A nanobody against ribosomal RNA small subunit methyltransferase E

The surface that the binder covered on ribosomal RNA small subunit methyltransferase E, from Flavobacteriales, joined strands near the amino terminus to a helix face and a neighbouring stretch of extended chain. It offered both hydrophobic side chains and exposed backbone groups. All structures and outcomes described here were computed, and none was measured.

Target sequence: MHHFWGLRQGSNLILSEEEARHARSVLRINDGDPVRVLDGLGSAWDGPIRFVGKREAVVADAVELPNYGTVSGHLHLYLAPTKNADRTEWLLEKAVEMGIHAVTLLECARSERKHLKHDRLVRVMQAACKQSQKGLLPVLNGPIPFNQAVAQCTESRKAIAALVEGSKSSFLPSELRTSPDHSWAVFIGPEGDFTPAEVDEAQRAGFDLVHLGPHRLRTETAGLYAVAAFAQRSENV

Starting nanobody: DVQLVESGGGLVQPGGSLRLSCAASESFFYTIPMAWYRQGPGEQRELVAVIMFLGLTVYADSVKGRFTISRDNAKNMVYLLMSNLRPEDTAVYYCNRYRGGPWGQGTQVTVSS

Here is the predicted structure of the unmutated complex.
């Protein structure tokens, strides 16, 4: 089953010219063939494709598949981008595969300021949604300063992962494994970690200082670990 | 909360062109579908164009081939390039999230000789 991006308009899904051309010319899909359309808002839609003129395609009378590929709950990853953009892209790709809901990029004291290629990050996430069959394209924000992110964070559980000295709880303690309705935020720092001052600011704002197990992890690995732990929690064994 | 400010409207002759701009106050628009709507005198607000992610666009039949929606995620901007304007394109134009609200004040486009 081929997956395409489309916009719902009534009972129809409208494919862009780019998607229509890909379906017709690259994948050689025929008029009337069954396809699945991702709306980017959480649903997939099944129906027959109809090519209209040279540039357009419609999927008429489509049947909704709600919460398509959705992980229960809500995880918001706050991430200081890595120096090597490939690692950030890799993390975003894998986070989408595991059902991340939102990503905010951070500017931290120990992160290097760099020009982000936002269009490339969006394309990586789009491709990951198609590959892993996700109806939701996660929200992508930022970069925003660390202090602004702390002040704006409203998730019911707010966690900051850091190697700084202090009393730490597990990111996923056993008593939280079966709590599918919570919204969680997790802050993952740059290669140089968060500063003690940054951790203190977050803790004053109600963040839990957490660890991601017993091993030292690179930024992208730490981010993936947190997303995987959350996804495993929501599957509730 | 996201604030959206429309601009770029004005008076233009038939066949002319205008570029409308929509400035967003927040940076999370990178993946959220954005749309232009319009409301003519005595009419209901109607969808004009949608941009889903980069490169995925949909247009109302009445504006296909004449209007182009685009976005610049780095600047938190959404644009509507209108060409070959007609008197029936006269309306207040609004920018919003697709299926979003509340509405801003919009920007007036008047096509008159």
């Amino acid at each position: 089953m081929h997956h395409f991006w489309g916009l719902r308009q009534g009972s129809n899904l409208i494919l862009s010219e780019e998607e229509a051309r890909h379906a017709r010319s690259v994948l050689r899909i025929n008029d009337g063939d069954p396809v699945r359309v991702l709306d980017g808002l959480g649903s997939a839609w099944d129906g027959p494709i109809r090519f209209v003129g040279k540039r357009e395609a419609v999927v008429a009378d489509a049947v909704e598949l709600p919460n398509y590929g959705t992980v229960s709950g809500h995880l918001h990853l706050y991430l200081a981008p890595t120096k090597n953009a490939d690692r950030t892209e890799w993390l975003l790709e894998k986070a989408v595969e595991m059902g991340i809901h939102a990503v905010t990029l951070l500017e931290c004291a120990r992160s290097e300021r760099k020009h982000l290629k936002h269009d490339r990050l969006v394309r990586v996430m789009q491709a990951a949604c198609k590959q892993s069959q996700k109806g939701l394209l996660p929200v992508l924000n930022g970069p925003i300063p660390f202090n602004q992110a702390v002040a704006q964070c409203t998730e019911s559980r707010k966690a900051i992962a850091a190697l700084v000295e202090g009393s730490k709880s597990s990111f996923l303690p056993s008593e939280l494994r079966t709590s599918p309705d919570h919204s969680w935020a997790v802050f993952i720092g740059p290669e140089g970690d968060f500063t003690p001052a940054e951790v203190d600011e977050a803790q004053r704002a109600g963040f839990d200082l957490v660890h991601l197990g017993p091993h030292r992890l690179r930024t992208e690995t730490a981010g993936l670990y947190a997303v995987a732990a959350f996804a495993q929690r929501s599957e509730n064994v | 909360d996201v604030q959206l400010v429309e601009s770029g409207g004005g008076l233009v002759q038939p066949g002319g062109s205008l570029r409308l701009s929509c400035a967003a106050s927040e940076s999370f628009f990178y993946t959220i579908p954005m749309a232009w709507y319009r409301q003519g005198p005595g009419e209901q607000r109607e969808l004009v164009a949608v941009i889903m992610f980069l490169g995925l666009t949909v247009y109302a039949d009445s504006v296909k081939g004449r209007f182009t929606i685009s976005r610049d995620n780095a600047k938190n901007m959404v644009y509507l390039l209108m060409s070959n304007l007609r008197p029936e394109d006269t309306a207040v134009y609004y920018c919003n999230r697709y299926r979003g609200g509340p509405w801003g004040q919009g920007t007036q486009v008047t096509v008159s000789s």

Numbering runs sequentially along each chain and follows no antibody scheme. The binder's CDR1 loop lay against target His118, Val122 and the stretch from Leu137 to Gly142. CDR2 covered target Trp5, Leu7 and their surroundings, and CDR3 reached target Arg8. This design served as the first lead.

The first trial changed Leu54 to Gly in CDR2, where the leucine had rested against target Asp119. Predicted affinity held about steady, and the current lead was kept. Glycine only grazed target Val122 and Gln126, while binder Leu56 and Val58 picked up contacts with target Glu18 and Ser16. A hydrocarbon beside a carboxylate probably had little to contribute.

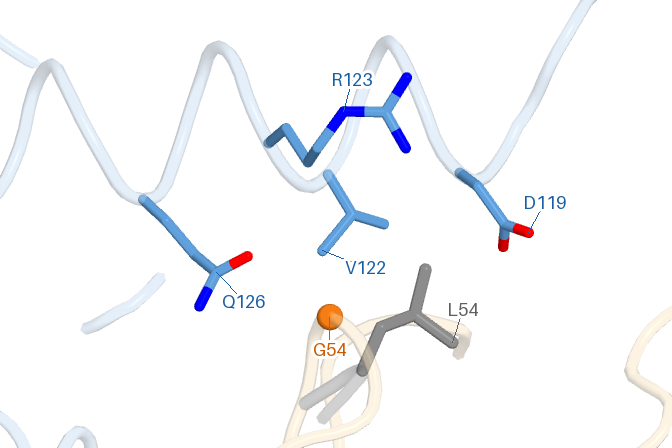
Leu54 to Gly near target Asp119, Val122 and Gln126, with the old side chain gray, the new residue orange and target residues blue. Here and below, any dashes link polar atoms that lie close in one sampled model; the text goes by what most predictions agree on, which may be fewer bonds.

The second trial changed Phe53 to His, replacing a CDR2 ring that sat among target Trp5, Gln126 and Leu137. This binder was predicted to stick far worse than the current lead. It could not be placed reliably on the target. In this setting, a smaller and more polar ring may have anchored the loop too weakly.

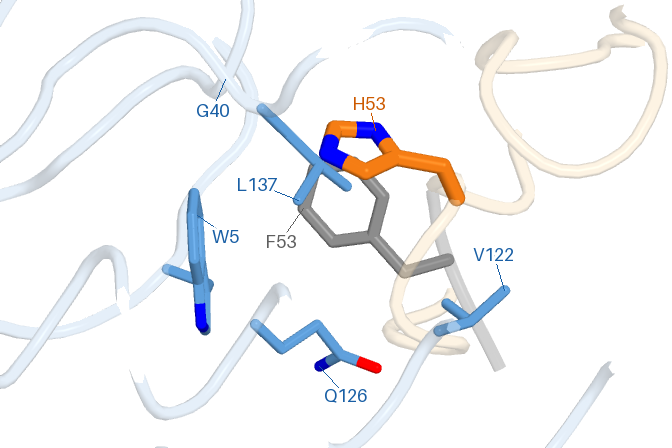
Phe53 to His, laid onto the earlier design's pose, with target Trp5, Gln126 and Leu137.

The third trial combined Ser27 to His, Phe28 to Asn and Met52 to Ile. The first two residues, in CDR1, had brushed target Asn141, and the CDR2 methionine had lain on target Gly6 and Leu7. With these mutations, affinity was expected to fall. No dependable binding geometry emerged, and the loss could not be assigned to any one change.

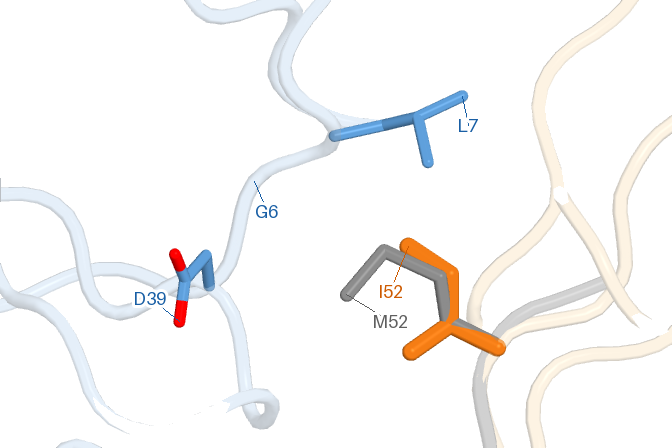
Met52 to Ile beside target Gly6, Leu7 and Asp39.

The fourth trial brought together Pro33 to Gly, Met52 to Arg and Leu56 to Met. Pro33 had touched target Leu41, Met52 target Gly6 and Leu7, and Leu56 target Trp5 and Ser16. The modelled interface bound far worse, and its arrangement was uncertain. A loosened CDR1 backbone or a bulky charge beside target Leu7 could have been responsible, but neither was tested alone.

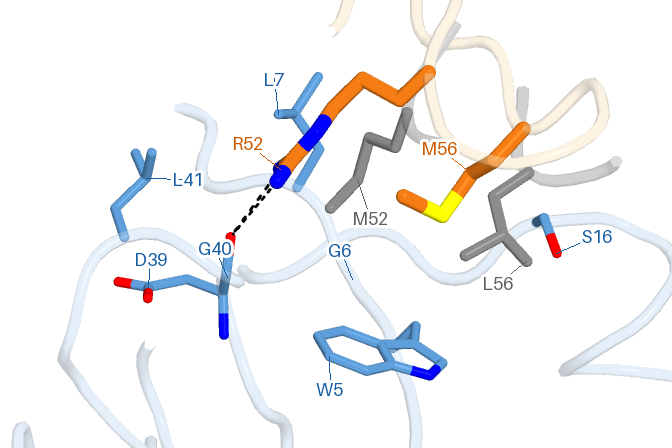
Leu56 to Met and Met52 to Arg near target Trp5, Gly6, Leu7 and Ser16.

The fifth trial changed only Ser27 to Tyr, at the edge where the serine had skimmed target Asn141. Binding was predicted to strengthen, and the variant became the current lead. The tyrosine reached target Ile144, probably covering hydrophobic surface that was beyond the serine's reach.

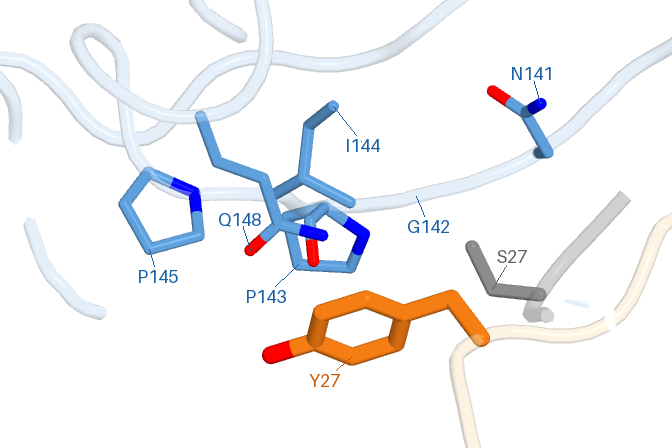
Ser27 to Tyr near target Asn141, Gly142 and Ile144.

The sixth trial changed Met52 to Asn, shortening the side chain over target Gly6 and Leu7. Computed affinity rose, and the mutation was carried forward. Asparagine met those residues only lightly. Binder Leu56 gained target Leu7, Val58 exchanged target Ile14 for Gln9, and Tyr30 lost its hydrogen bonds to target His118 and Gly142. The smaller residue may have let CDR2 settle differently, although the contacts gave no clear explanation.

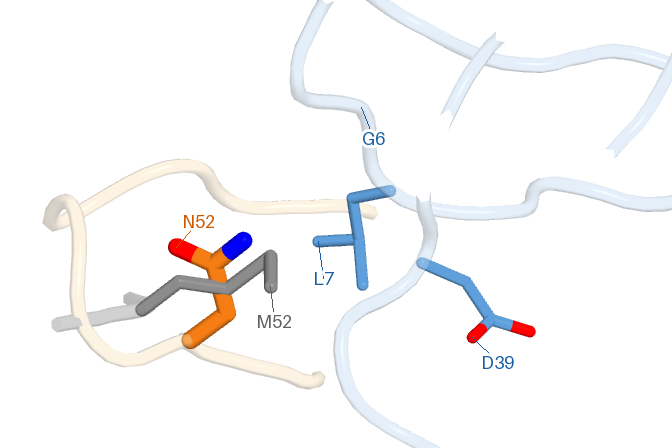
Met52 to Asn beside target Gly6, Leu7 and Asp39.

The seventh trial paired Thr31 to Leu with Val58 to Ala. Thr31, in CDR1, had nestled against target Val122 and Leu137 while hydrogen bonding to the backbone of Pro138 and Leu140. Val58, in CDR2, had contacted target Leu7 and Gln9. The variant was expected to hold the target far less well than the current lead, and no reliable complex was found. Leucine lacks the hydroxyl for those bonds and alanine covers less surface, so either could have contributed.

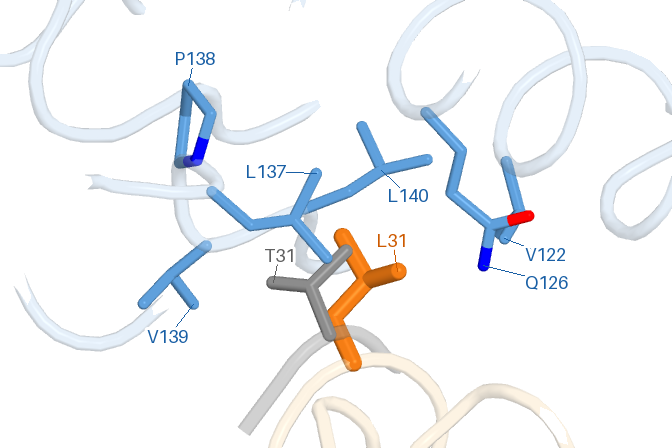
Thr31 to Leu among target Val122, Leu137, Pro138 and Leu140.

The eighth trial combined Phe28 to Tyr, Phe29 to Leu and Leu56 to Val. The two CDR1 phenylalanines had lightly touched the target around Leu140 and Asn141, while Leu56 had covered target Gly6, Leu7, Leu15 and Ser16. Predicted affinity stayed about level, so the lead was unchanged. Tyr28 met target His118, Gly142 and Pro143, Leu29 made no lasting contact, and Val56 sat on target Leu7, Ile14 and Ser16. Binder Tyr27 left target Ile144 and Tyr30 traded target Leu140 for Val122, so gains and losses may have cancelled.

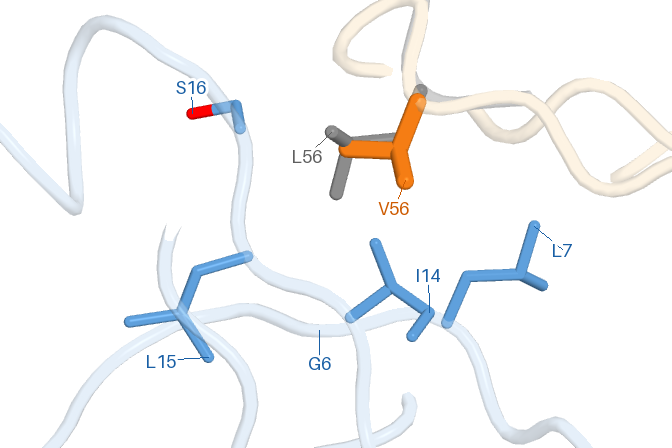
Leu56 to Val near target Leu7, Ile14 and Ser16.

The ninth trial isolated Phe28 to Tyr, at a ring that had grazed target Leu140, Asn141 and Gly142. The modelled interface bound much as before, and the mutation was not kept. Tyr28 lay on target Asn141 and Gly142 and hydrogen bonded to Asn141 through its own backbone. Binder Tyr27 again lost target Ile144, suggesting that the neighbouring tyrosines did not readily make their contacts together.

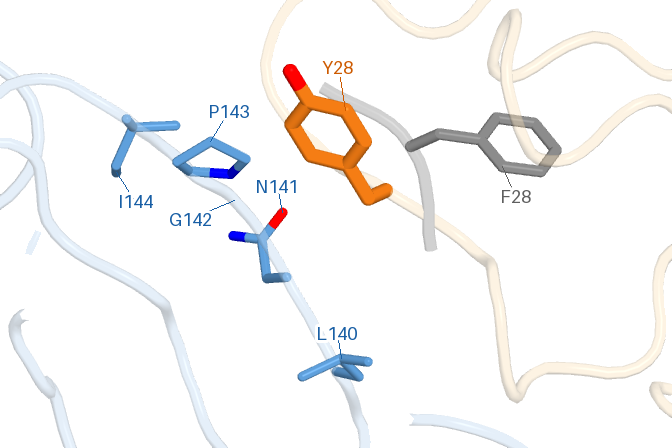
Phe28 to Tyr beside target Leu140, Asn141 and Gly142.

The tenth trial changed Phe53 to Tyr, adding a hydroxyl to the ring among target Trp5, Gln126 and Leu137. Binding was predicted to weaken greatly. Tyrosine hydrogen bonded to target Gln126, kept Leu137 and reached Val122, but left Trp5. Binder Leu54 also lost target Trp5, and Tyr30 lost target Leu140. The longer side chain may have fitted poorly despite its new bond.

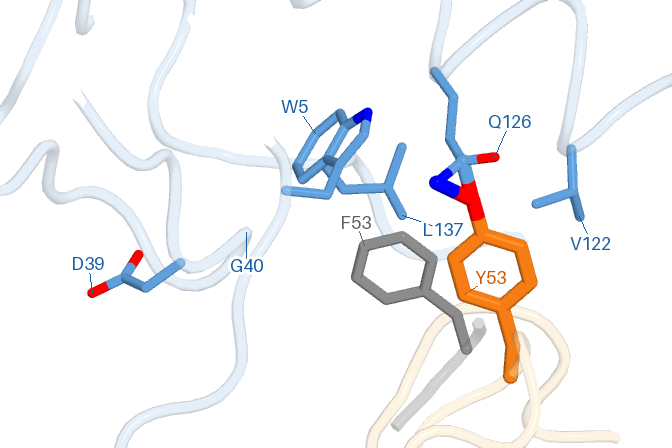
Phe53 to Tyr among target Trp5, Val122, Gln126 and Leu137.

The eleventh trial combined Tyr27 to Ser, Phe29 to Leu and Leu56 to Val. Tyr27 had rested on target Asn141 and Ile144, Phe29 had skimmed target Val139 to Asn141, and Leu56 had spanned target Gly6, Leu7, Leu15 and Ser16. Computed affinity rose, and all three mutations entered the current lead. Ser27 formed a backbone-to-backbone hydrogen bond with target Gly142, while binder Glu26 bonded to target Asn141 and took over Ile144. Leu29 and Val56 behaved as in the eighth trial. A closer fit at the start of CDR1 was a plausible cause, though no mutation could be credited alone.

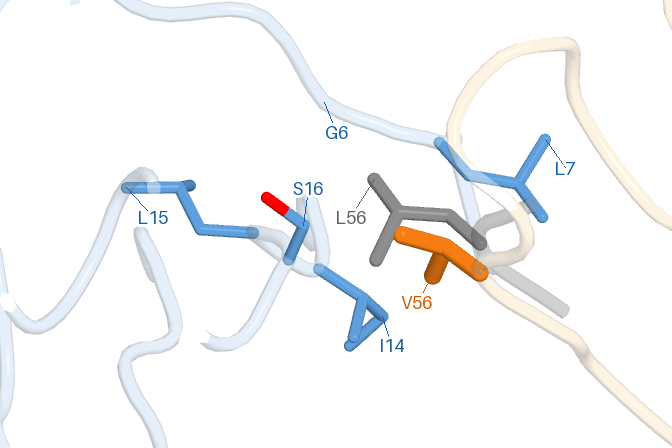
Leu56 to Val with target Gly6, Leu7, Ile14, Leu15 and Ser16.

The twelfth trial applied Phe53 to Tyr to this lead, in which the ring still touched target Trp5, Gln126 and Leu137. The binder was predicted to stick far worse. Tyrosine kept all three partners, and binder Tyr98 gained a bond to the backbone of target Arg8, but Glu26 and Ser27 lost their hold on target Asn141, Gly142 and Ile144. Extra length at position 53 may have shifted the whole binder.

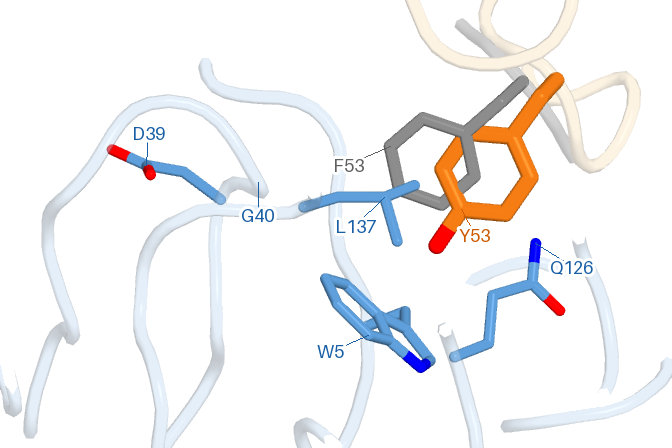
Phe53 to Tyr near target Trp5, Gly40, Gln126 and Leu137.

The thirteenth trial paired Ile32 to Thr in CDR1 with Thr57 to Ser in CDR2. Ile32 had leaned on target Val139, and Thr57 had only brushed target Leu7. Affinity was expected to fall with this pair. Thr32 scarcely reached the valine, while Ser57 remained peripheral. Binder Glu26 lost target Ile144 and Gln148, and Ser27 bonded to target Gly142 through its side chain instead of its backbone. Reduced hydrophobic contact at position 32 was a likely but unproven cause.

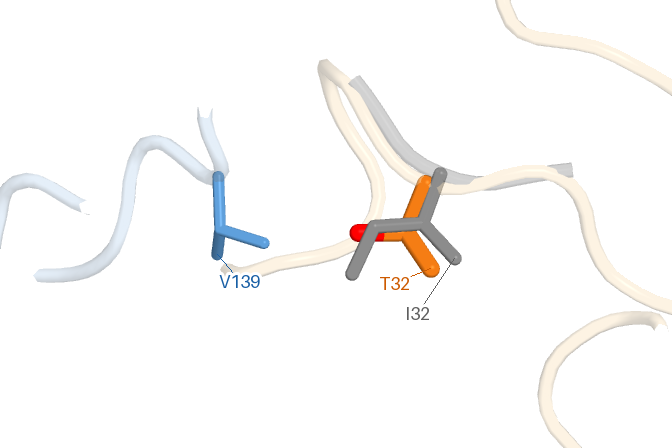
Ile32 to Thr beside target Val139.

The fourteenth trial changed Tyr30 to Ile, removing the CDR1 ring that lay on target His118 and Val122. The modelled interface bound far worse. Isoleucine touched the same two residues, yet binder Glu26 and Ser27 lost their contacts with target Asn141, Gly142 and Ile144. The broad ring had perhaps positioned the loop in a way that a branched side chain could not.

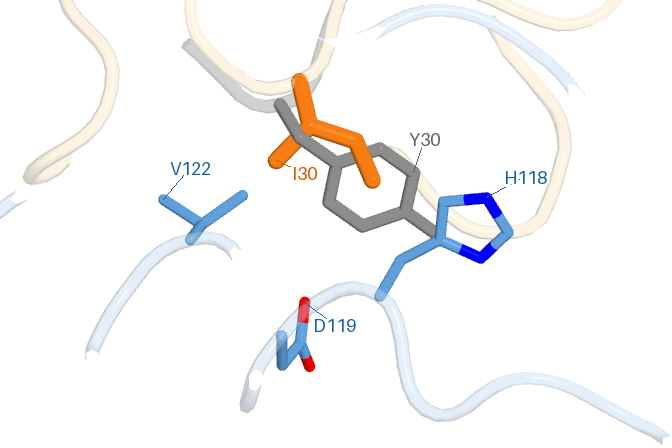
Tyr30 to Ile near target His118, Asp119 and Val122.

The fifteenth trial combined Phe53 to His with Arg99 to Lys. Phe53 had occupied its site among target Trp5, Gln126 and Leu137, and Arg99, in CDR3, had stood close to the like charge of target Arg8. Binding was predicted to strengthen, and both mutations were kept. Histidine retained all three partners and added a hydrogen bond to Gln126, perhaps because it offered a polar group without tyrosine's length. Lys99 remained near target Arg8, and binder Tyr98 lost target Leu7. Since histidine had fared so poorly in the second trial, its acceptance apparently depended on the intervening mutations, on Lys99, or on both.

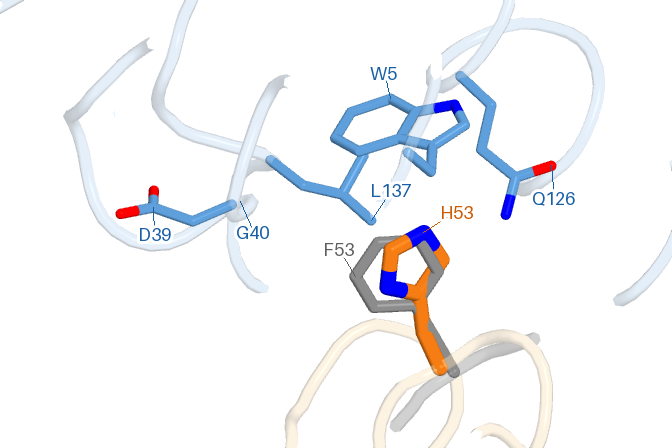
Phe53 to His among target Trp5, Gln126 and Leu137.

This variant was the best design overall, with a confidently modelled interface and far better predicted binding than the start. It carried Phe29 to Leu, Met52 to Asn, Phe53 to His, Leu56 to Val and Arg99 to Lys, with position 27 back at serine.

Final nanobody: DVQLVESGGGLVQPGGSLRLSCAASESFLYTIPMAWYRQGPGEQRELVAVINHLGVTVYADSVKGRFTISRDNAKNMVYLLMSNLRPEDTAVYYCNRYKGGPWGQGTQVTVSS

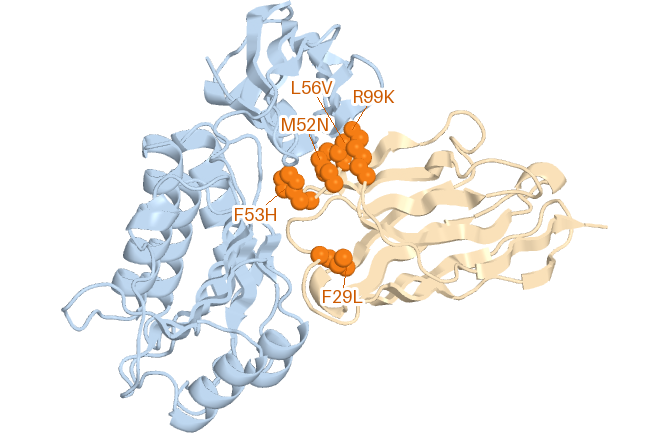
The whole final complex, with the target pale blue, the binder pale orange and side chains that differ from the start shown as orange spheres.

The predictions favored a binder whose CDR1 followed the target's exposed backbone, with Thr31 bonding to target Pro138 and Leu140, Ser27 to target Gly142, and Glu26 to target Asn141, Gln148 and Gln152. They supported an aromatic ring at position 30 over target His118 and Val122 and, less certainly, hydrophobic Ile32 and Pro33 against target Val139 and Leu41. In CDR2 they favored compact side chains around target Leu7, namely Asn52 with valines at 50, 56 and 58. Position 53 called for a ring no longer than phenylalanine beside target Trp5, Gln126 and Leu137, with histidine suitable only in the right context. Positions 28 and 54 tolerated some change. The clearest things to avoid were tyrosine at 53 and isoleucine at 30, and the predictions also discouraged combinations that removed Thr31, Ile32 or Pro33.